The target is an XRE family transcriptional regulator from Pseudomonadota, possibly one domain of it: MMLRLWQRERGYSDTDAGAHFGVTRQTWLRWKGGAVPGPAHMIELFRDGVAQPNDFYDLPELVAPRKAA

The starting binder is a nanobody, numbered sequentially along the chain: QVQLVESGGGLVQAGGSLRLSCAASGNILSDYRVGWYRQTPGSQRELVATIEMKIGGPAGNTNYVDSVKGRFTISGDNAKNTVYLQMSSLKPEDTAVYYCNLKSADVALFILYDYWGQGTQVTVSS

Computed backbone of the complex, before any changes:
């Protein structure tokens, strides 16, 4: 999930990562667990390259083919 | 269009306090988030704190990065469209240009509005 990579590359705590988008630590943790952000935050996450639609949705038309594990 | 003007920067001794102001003007037609950022030469802008601002309502939730919790307080005056950053227990490493940022989303049009001020210098001497 791109959220986890984005946070790791910057060394942000969960608190700092959440603050970056105006949300609590708890909300940031829920997003990393797959909870779908509200539309305004989703726009920001996509525009800033922090996430992409398939981080939150299994969208066959938008998801690159996956190989078996 | 929205314009942001920061003020309140200056020179202060370590342990001192400053209050920064960010006054927003123009047509702000929806709820928005104001963030204070800071930047030193050779580094990227770093988030400091955010506050959610509601049209016609009281200021909403605040968030702080770990490095400023307990020392900085962000607040808003919705009647004046102005956000403040009260900085206390200042340290030399707080020396930076401080910028305010205003973000507002139009969900129907899938647009993120993103405005920046010109910045105000804060210098903390030892």
């Amino acid at each position: 999930m791109m959220l986890r990579l984005w946070q790791r590359e910057r060394g942000y705590s969960d608190t700092d990562a959440g603050a970056h988008f105006g949300v609590t630590r708890q909300t940031w943790l829920r997003w990393k667990g797959g909870a779908v952000p509200g539309p305004a935050h989703m726009i920001e996450l996509f525009r800033d390259g922090v996430a992409q639609p398939n981080d939150f949705y299994d969208l066959p038309e938008l998801v690159a083919p996956r190989k078996a594990a | 269009q929205v314009q942001l003007v920061e003020s309140g920067g200056g020179l202060v001794q370590a342990g001192g306090s400053l209050r920064l102001s960010c006054a927003a003007s123009g047509n702000i037609l929806s709820d928005y988030r104001v963030g204070w950022y800071r930047q030193t030469p050779g580094s990227q802008r770093e988030l400091v704190a955010t506050i959610e601002m509601k049209i016609g309502g009281p200021a909403g939730n605040t968030n702080y990065v770990d490095s400023v919790k307990g020392r900085f307080t962000i607040s808003g005056d919705n009647a004046k469209n102005t956000v403040y950053l009260q900085m206390s227990s200042l340290k030399p490493e707080d020396t930076a240009v401080y910028y305010c940022n205003l973000k507002s989303a139009d969900v129907a049009l899938f647009i993120l509005y993103d405005y920046w001020g010109q910045g105000t210098q804060v210098t903390v001497s030892s």

All structures and binding effects here are computed predictions rather than laboratory measurements.

## Step 1: Arg33Leu

The binder's Arg33, in CDR1, forms a salt bridge with target Glu44, hydrogen-bonds to the backbone of Phe21 and rests against Phe21 and Gly22. Arg33Leu is predicted to destabilize the complex, and the variant cannot be placed reliably on the target. Leucine can supply neither the charge nor the side-chain hydrogen bond, which probably explains the loss.

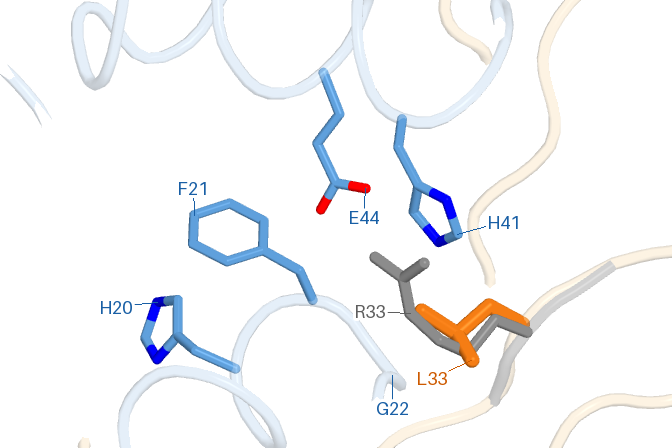
Arg33Leu overlaid on the earlier pose near target Phe21, Gly22 and Glu44, with the old side chain gray, the new one orange and target residues blue. In every panel, a dashed line is a polar contact in that particular model; the text goes by what most predictions agree on, which may be fewer bonds.

## Step 2: Phe110Val

Phe110, in the binder's CDR3, lies against target Ile43 and Arg47, and its backbone hydrogen-bonds to Arg47. The predicted verdict on Phe110Val is reduced binding. No dependable binding geometry emerges. Valine is still hydrophobic, but it is probably too short to cover the surface that the ring does.

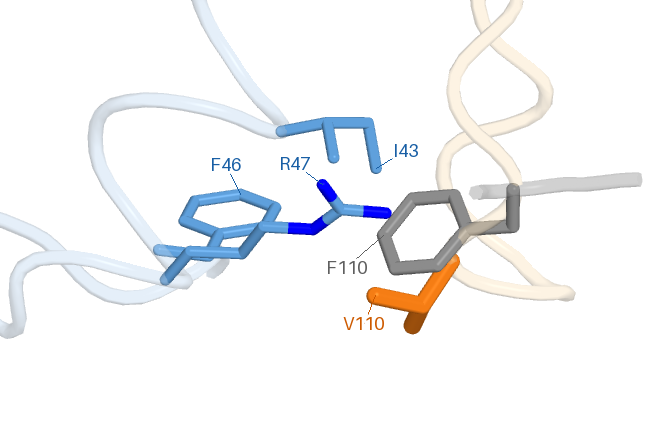
Phe110Val beside target Ile43, Phe46 and Arg47.

## Step 3: Ile111Ser

The neighboring CDR3 residue, Ile111, only grazes target Ile43. With Ile111Ser, the computed affinity falls, and the binder's position becomes uncertain. So light a contact hardly explains this; the bulky hydrophobic side chain may help shape the loop.

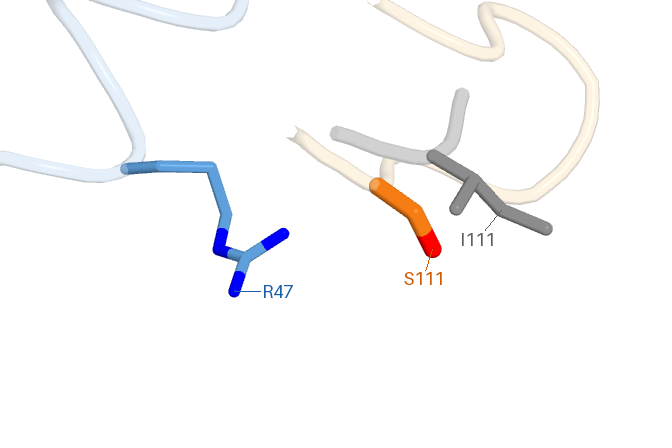
Ile111Ser near target Arg47.

## Step 4: Leu112Asp

Leu112 of CDR3 leans on target Glu44. Leu112Asp destabilizes the modelled complex, leaving no trustworthy arrangement to inspect. Aspartate removes nonpolar surface and would put a negative charge beside the glutamate, so repulsion is a likely contributor.

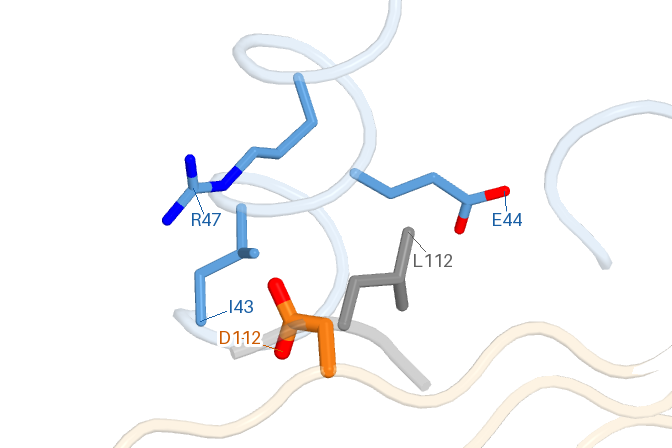
Leu112Asp overlaid on the earlier pose, with target Ile43, Glu44 and Arg47.

## Step 5: Thr50Val and Glu52Gln

Both positions are in CDR2, where Thr50 brushes target Ala19 and Gly22, and Glu52 brushes Gly22. The verdict on the pair is improved predicted binding, and both mutations are carried forward.

Val50 keeps the same light contacts, while Gln52 makes no lasting one. The binder's framework residue Asn63 shifts its hydrogen bond from the backbone of target Gly22 to that of Val23. Losing a hydroxyl near alanine might help, as might shedding a negative charge when facing a partly acidic surface, but neither mutation can be credited alone.

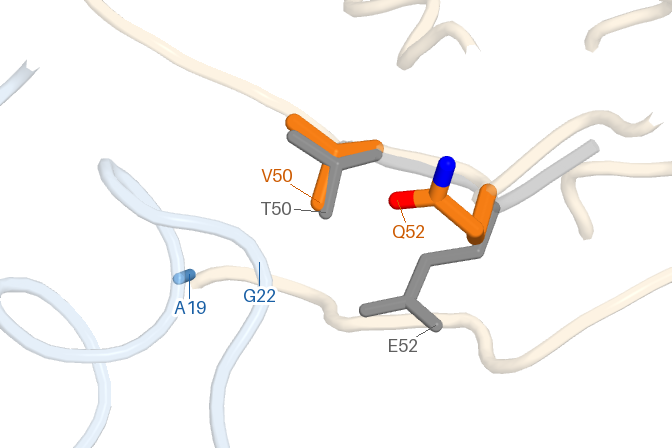
Thr50Val and Glu52Gln near target Ala19 and Gly22.

## Step 6: Val107Leu

Val107, in CDR3, nestles against Pro39, Ala40 and Ile43 at the start of a target helix. With Val107Leu, predicted affinity falls sharply relative to the best design so far, and the binding mode is unresolved. Leucine is longer and branches farther from the backbone, so the site probably needs something more compact.

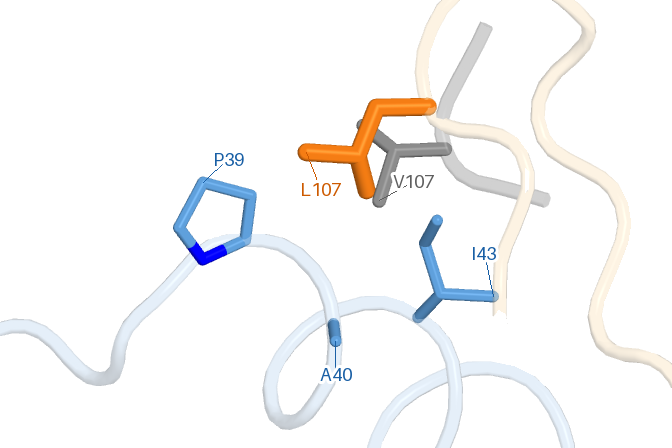
Val107Leu with target Pro39, Ala40 and Ile43.

## Step 7: Gln52Leu

The binder's Gln52 has no persistent partner on the target. Gln52Leu is predicted to destabilize the complex severely, and the variant finds no convincing placement. The contacts do not explain this, though a polar residue here may matter to the conformation of CDR2.

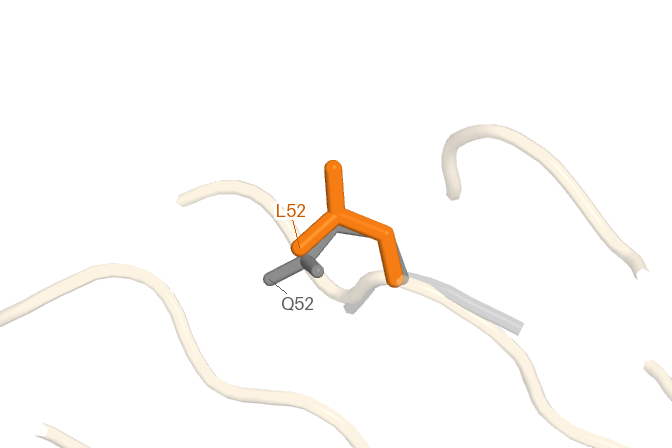
Gln52Leu, with no target residue close enough to be drawn.

## Step 8: Phe110Ile and Ile111Asn

In the best design so far, Phe110 rests on target Ile43, and Ile111 skims Ile43 and Arg47. The computed verdict on Phe110Ile with Ile111Asn is greatly reduced binding, without a reliable bound structure. The pair removes the ring and makes its neighbor polar, echoing steps 2 and 3, but the blame cannot be divided between them.

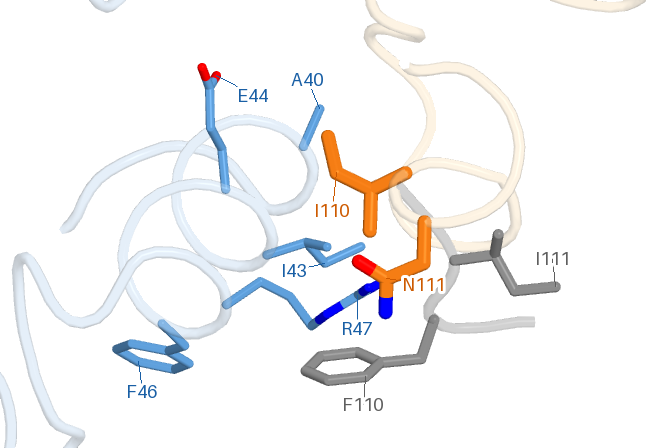
Phe110Ile and Ile111Asn overlaid on the earlier pose, near target Ile43, Phe46 and Arg47.

## Step 9: Ala105Val

Ala105, in CDR3, touches target Ala40. With Ala105Val, the predicted affinity rises, and the mutation is kept.

Val105 reaches Ile43 as well as Ala40, and the binder's Lys103 now forms salt bridges with target Glu44 and Asp48. The extra methyl groups likely fill a small gap against the helix, which may also settle the loop where the lysine can reach both acids.

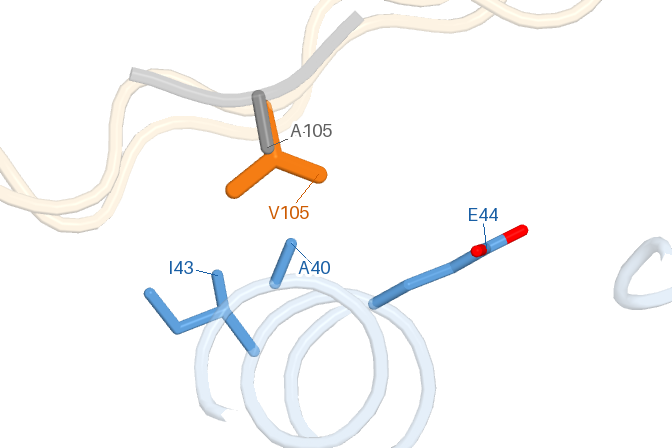
Ala105Val with target Ala40, Ile43 and Glu44.

## Step 10: Ile111Gln

Ile111 is still only in glancing contact with target Ile43. Ile111Gln destabilizes the complex in the prediction.

Gln111 lightly touches Ile43 and Arg47, while the binder's Arg33 loses a hydrogen bond it had by now formed to the backbone of target His20. Serine and glutamine differ in size and both fare worse, suggesting that hydrophobic character matters here, perhaps for supporting the loop.

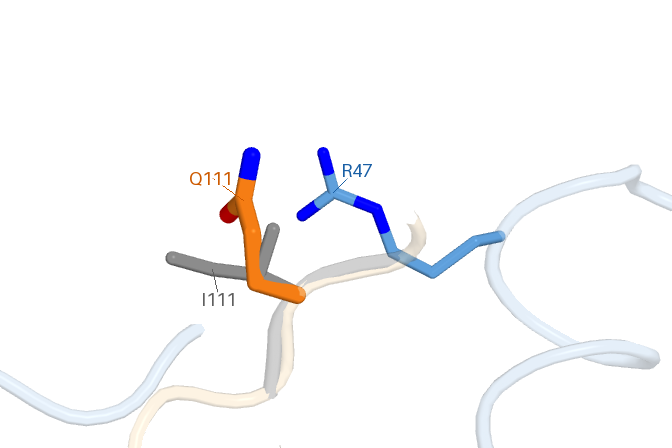
Ile111Gln near target Arg47.

## Step 11: Lys103Asp

Lys103, in CDR3, pairs with target Glu44 and Asp48. The predicted verdict on Lys103Asp is much weaker binding, with no credible docked arrangement. The charge reversal would replace attraction to these acids with repulsion, the most likely cause.

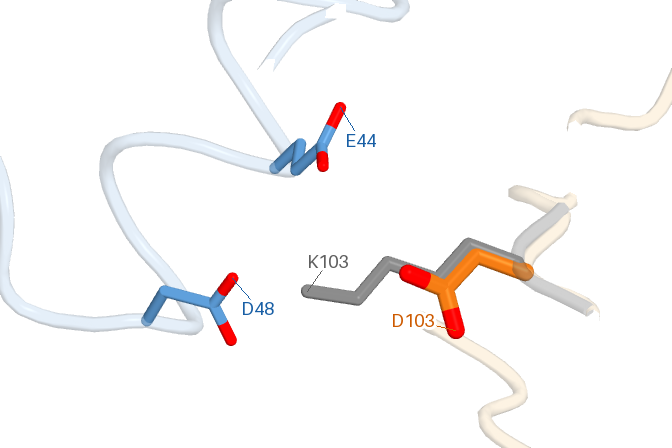
Lys103Asp overlaid on the earlier pose, with target Glu44 and Asp48.

## Step 12: Phe110Tyr

Phe110 sits on target Ile43 and hydrogen-bonds to Arg47 through its own backbone. With Phe110Tyr, the computed affinity stays about where it was, so phenylalanine is retained.

Tyr110 lies against both Ile43 and Arg47, although the backbone hydrogen bond is no longer seen, and the binder's Asn63 gains contact with target Val23. The shared aromatic ring seems to be what counts, with no net benefit from the hydroxyl.

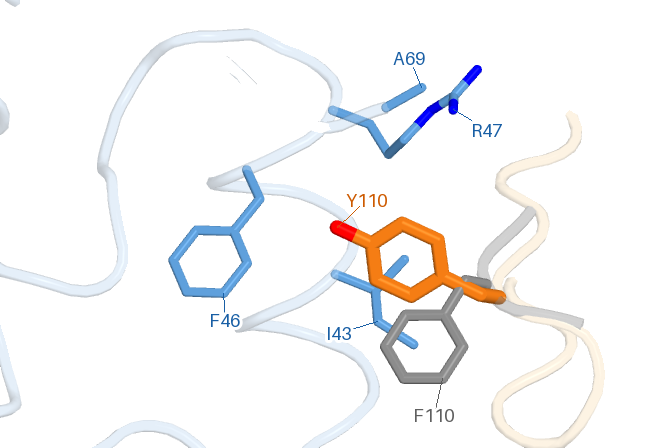
Phe110Tyr with target Ile43, Phe46, Arg47 and Ala69.

## Step 13: Arg33Asn

Arg33 now hydrogen-bonds to the backbones of target His20 and Phe21, rests against Phe21 and keeps its salt bridge with Glu44. Arg33Asn strongly destabilizes the modelled complex, and the binder's placement is doubtful. Asparagine can donate hydrogen bonds but is short and neutral. Taken with leucine in step 1, this suggests that the site needs arginine's reach and charge.

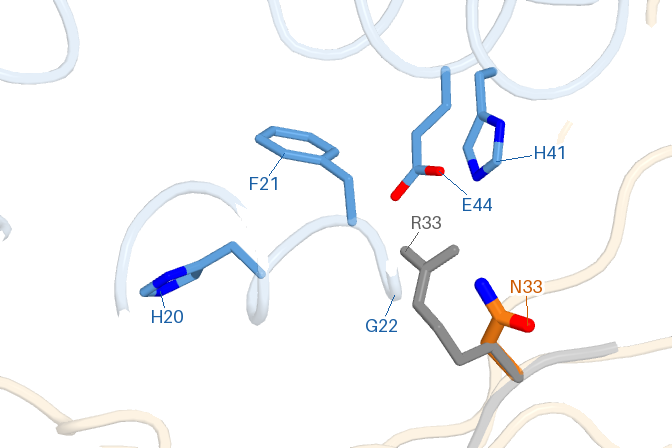
Arg33Asn overlaid on the earlier pose, with target His20, Phe21 and Glu44.

## Step 14: Val105Leu

The binder's Val105 fits against target Ala40 and Ile43. The verdict on Val105Leu is a large drop in predicted binding, and no clear binding mode remains. Since valine beats both alanine and leucine, the space probably has room for a little extra bulk and no more.

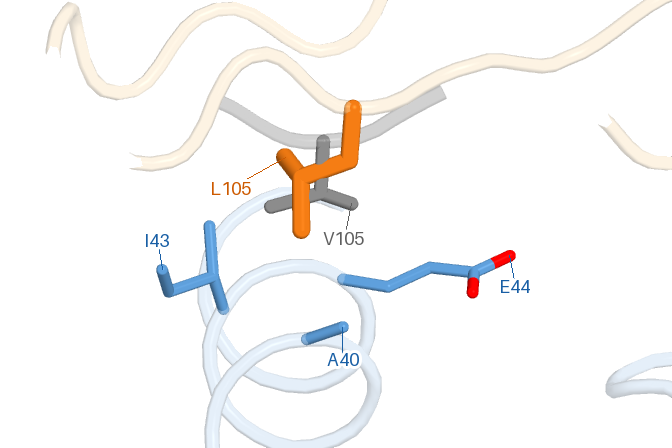
Val105Leu with target Ala40, Ile43 and Glu44.

## Step 15: Pro58Ala

Pro58, in CDR2, makes no consistent contact with the target. With Pro58Ala, the predicted affinity falls. Alanine also stays clear of the target, so the contacts offer no explanation. Proline restricts the backbone, and replacing it may loosen the loop.

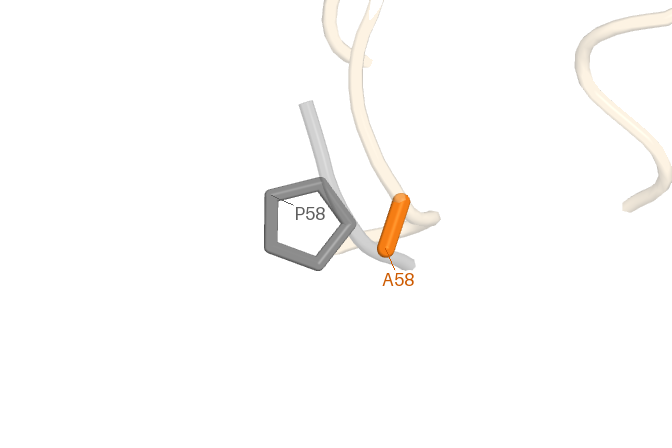
Pro58Ala, with no target residue near enough to show.

## Step 16: Lys103Arg

The binder's Lys103 still bridges target Glu44 and Asp48. Lys103Arg is predicted to stabilize the complex, and this variant becomes the best design so far.

Arg103 keeps both salt bridges and also lies against Glu44. The binder's Val105 gains contact with that glutamate, while Leu112 loses it. Arginine's broad, flat guanidinium group probably spans the acids better than lysine's single amino group, while preserving the positive charge.

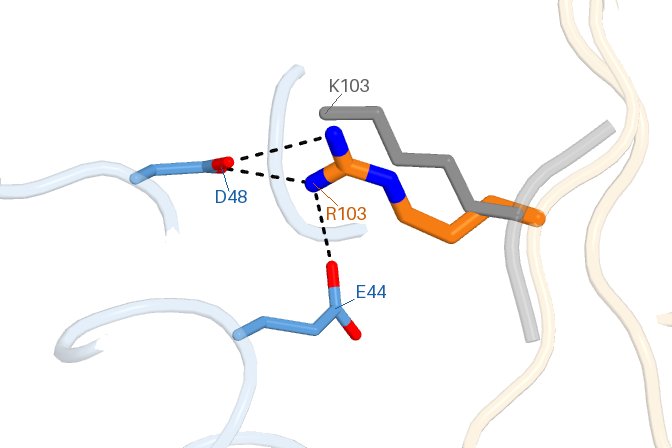
Lys103Arg with target Glu44 and Asp48.

## Step 17: Arg103Asn and Phe110Met

Arg103 engages target Glu44 and Asp48, while Phe110 contacts Ile43 and makes its backbone hydrogen bond to Arg47. The computed verdict on Arg103Asn with Phe110Met is greatly reduced binding, and the complex cannot be modelled with confidence. Losing either the positive charge or the aromatic ring could be responsible, and this step cannot separate them.

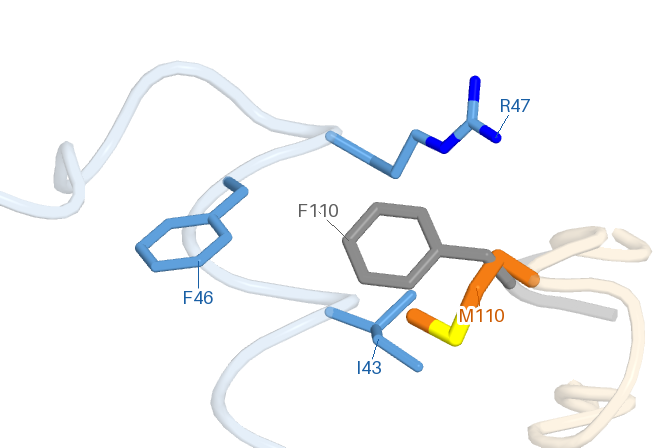
Phe110Met overlaid on the earlier pose, with target Ile43, Phe46 and Arg47.

## Step 18: Val107Thr

Val107 remains tucked against target Pro39, Ala40 and Ile43. With Val107Thr, predicted affinity is essentially unchanged, and valine stays.

Thr107 touches the same residues. Threonine has nearly valine's shape, with a hydroxyl in place of a methyl. Set beside leucine in step 6, this suggests that size and shape matter more here than being strictly nonpolar.

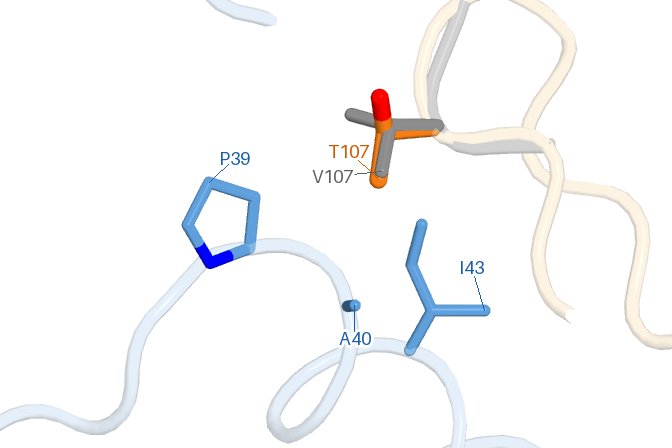
Val107Thr with target Pro39, Ala40 and Ile43.

## The final design

The best design overall is the one from step 16, carrying Thr50Val, Glu52Gln, Lys103Arg and Ala105Val. It is predicted to bind far better than the start, although confidence in the modelled interface is only moderate.

Its sequence is: QVQLVESGGGLVQAGGSLRLSCAASGNILSDYRVGWYRQTPGSQRELVAVIQMKIGGPAGNTNYVDSVKGRFTISGDNAKNTVYLQMSSLKPEDTAVYYCNLRSVDVALFILYDYWGQGTQVTVSS

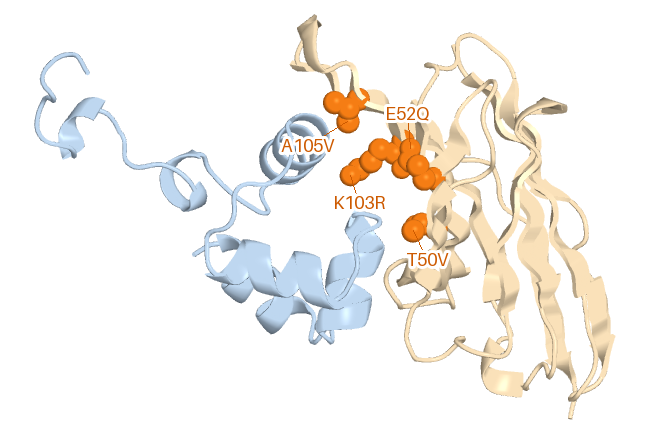
The whole final complex, with the target pale blue, the binder pale orange and side chains that differ from the start as orange spheres.

## What this target wants

The predictions favor long, positively charged side chains facing the target's acidic patch. Binder Arg33 pairs with Glu44 and reaches the backbone of Phe21, while Arg103 spans Glu44 and Asp48. Avoid neutral replacements at 33 and acidic residues at 103 or 112, where leucine ends up against target Arg47.

Along target Pro39, Ala40 and Ile43, they favor compact side chains that branch close to the backbone: valine at binder position 105, and valine or threonine at 107. Leucine appears too large for either. Beside target Ile43 and Arg47, position 110 does best with phenylalanine or tyrosine.

The binder's framework supplies the rest of the interface, with Leu47 on target Ala19 and His20, Asn63 bonding to the backbone of Val23, and Val65 and Asp66 near Asp16. These positions are never mutated, so their preferences are unknown.

Finally, little or no target contact does not make a position free to change. The predictions favor keeping the binder's Ile111, Pro58 and the Val50 and Gln52 pair, and avoiding polar residues at 111 and leucine at 52.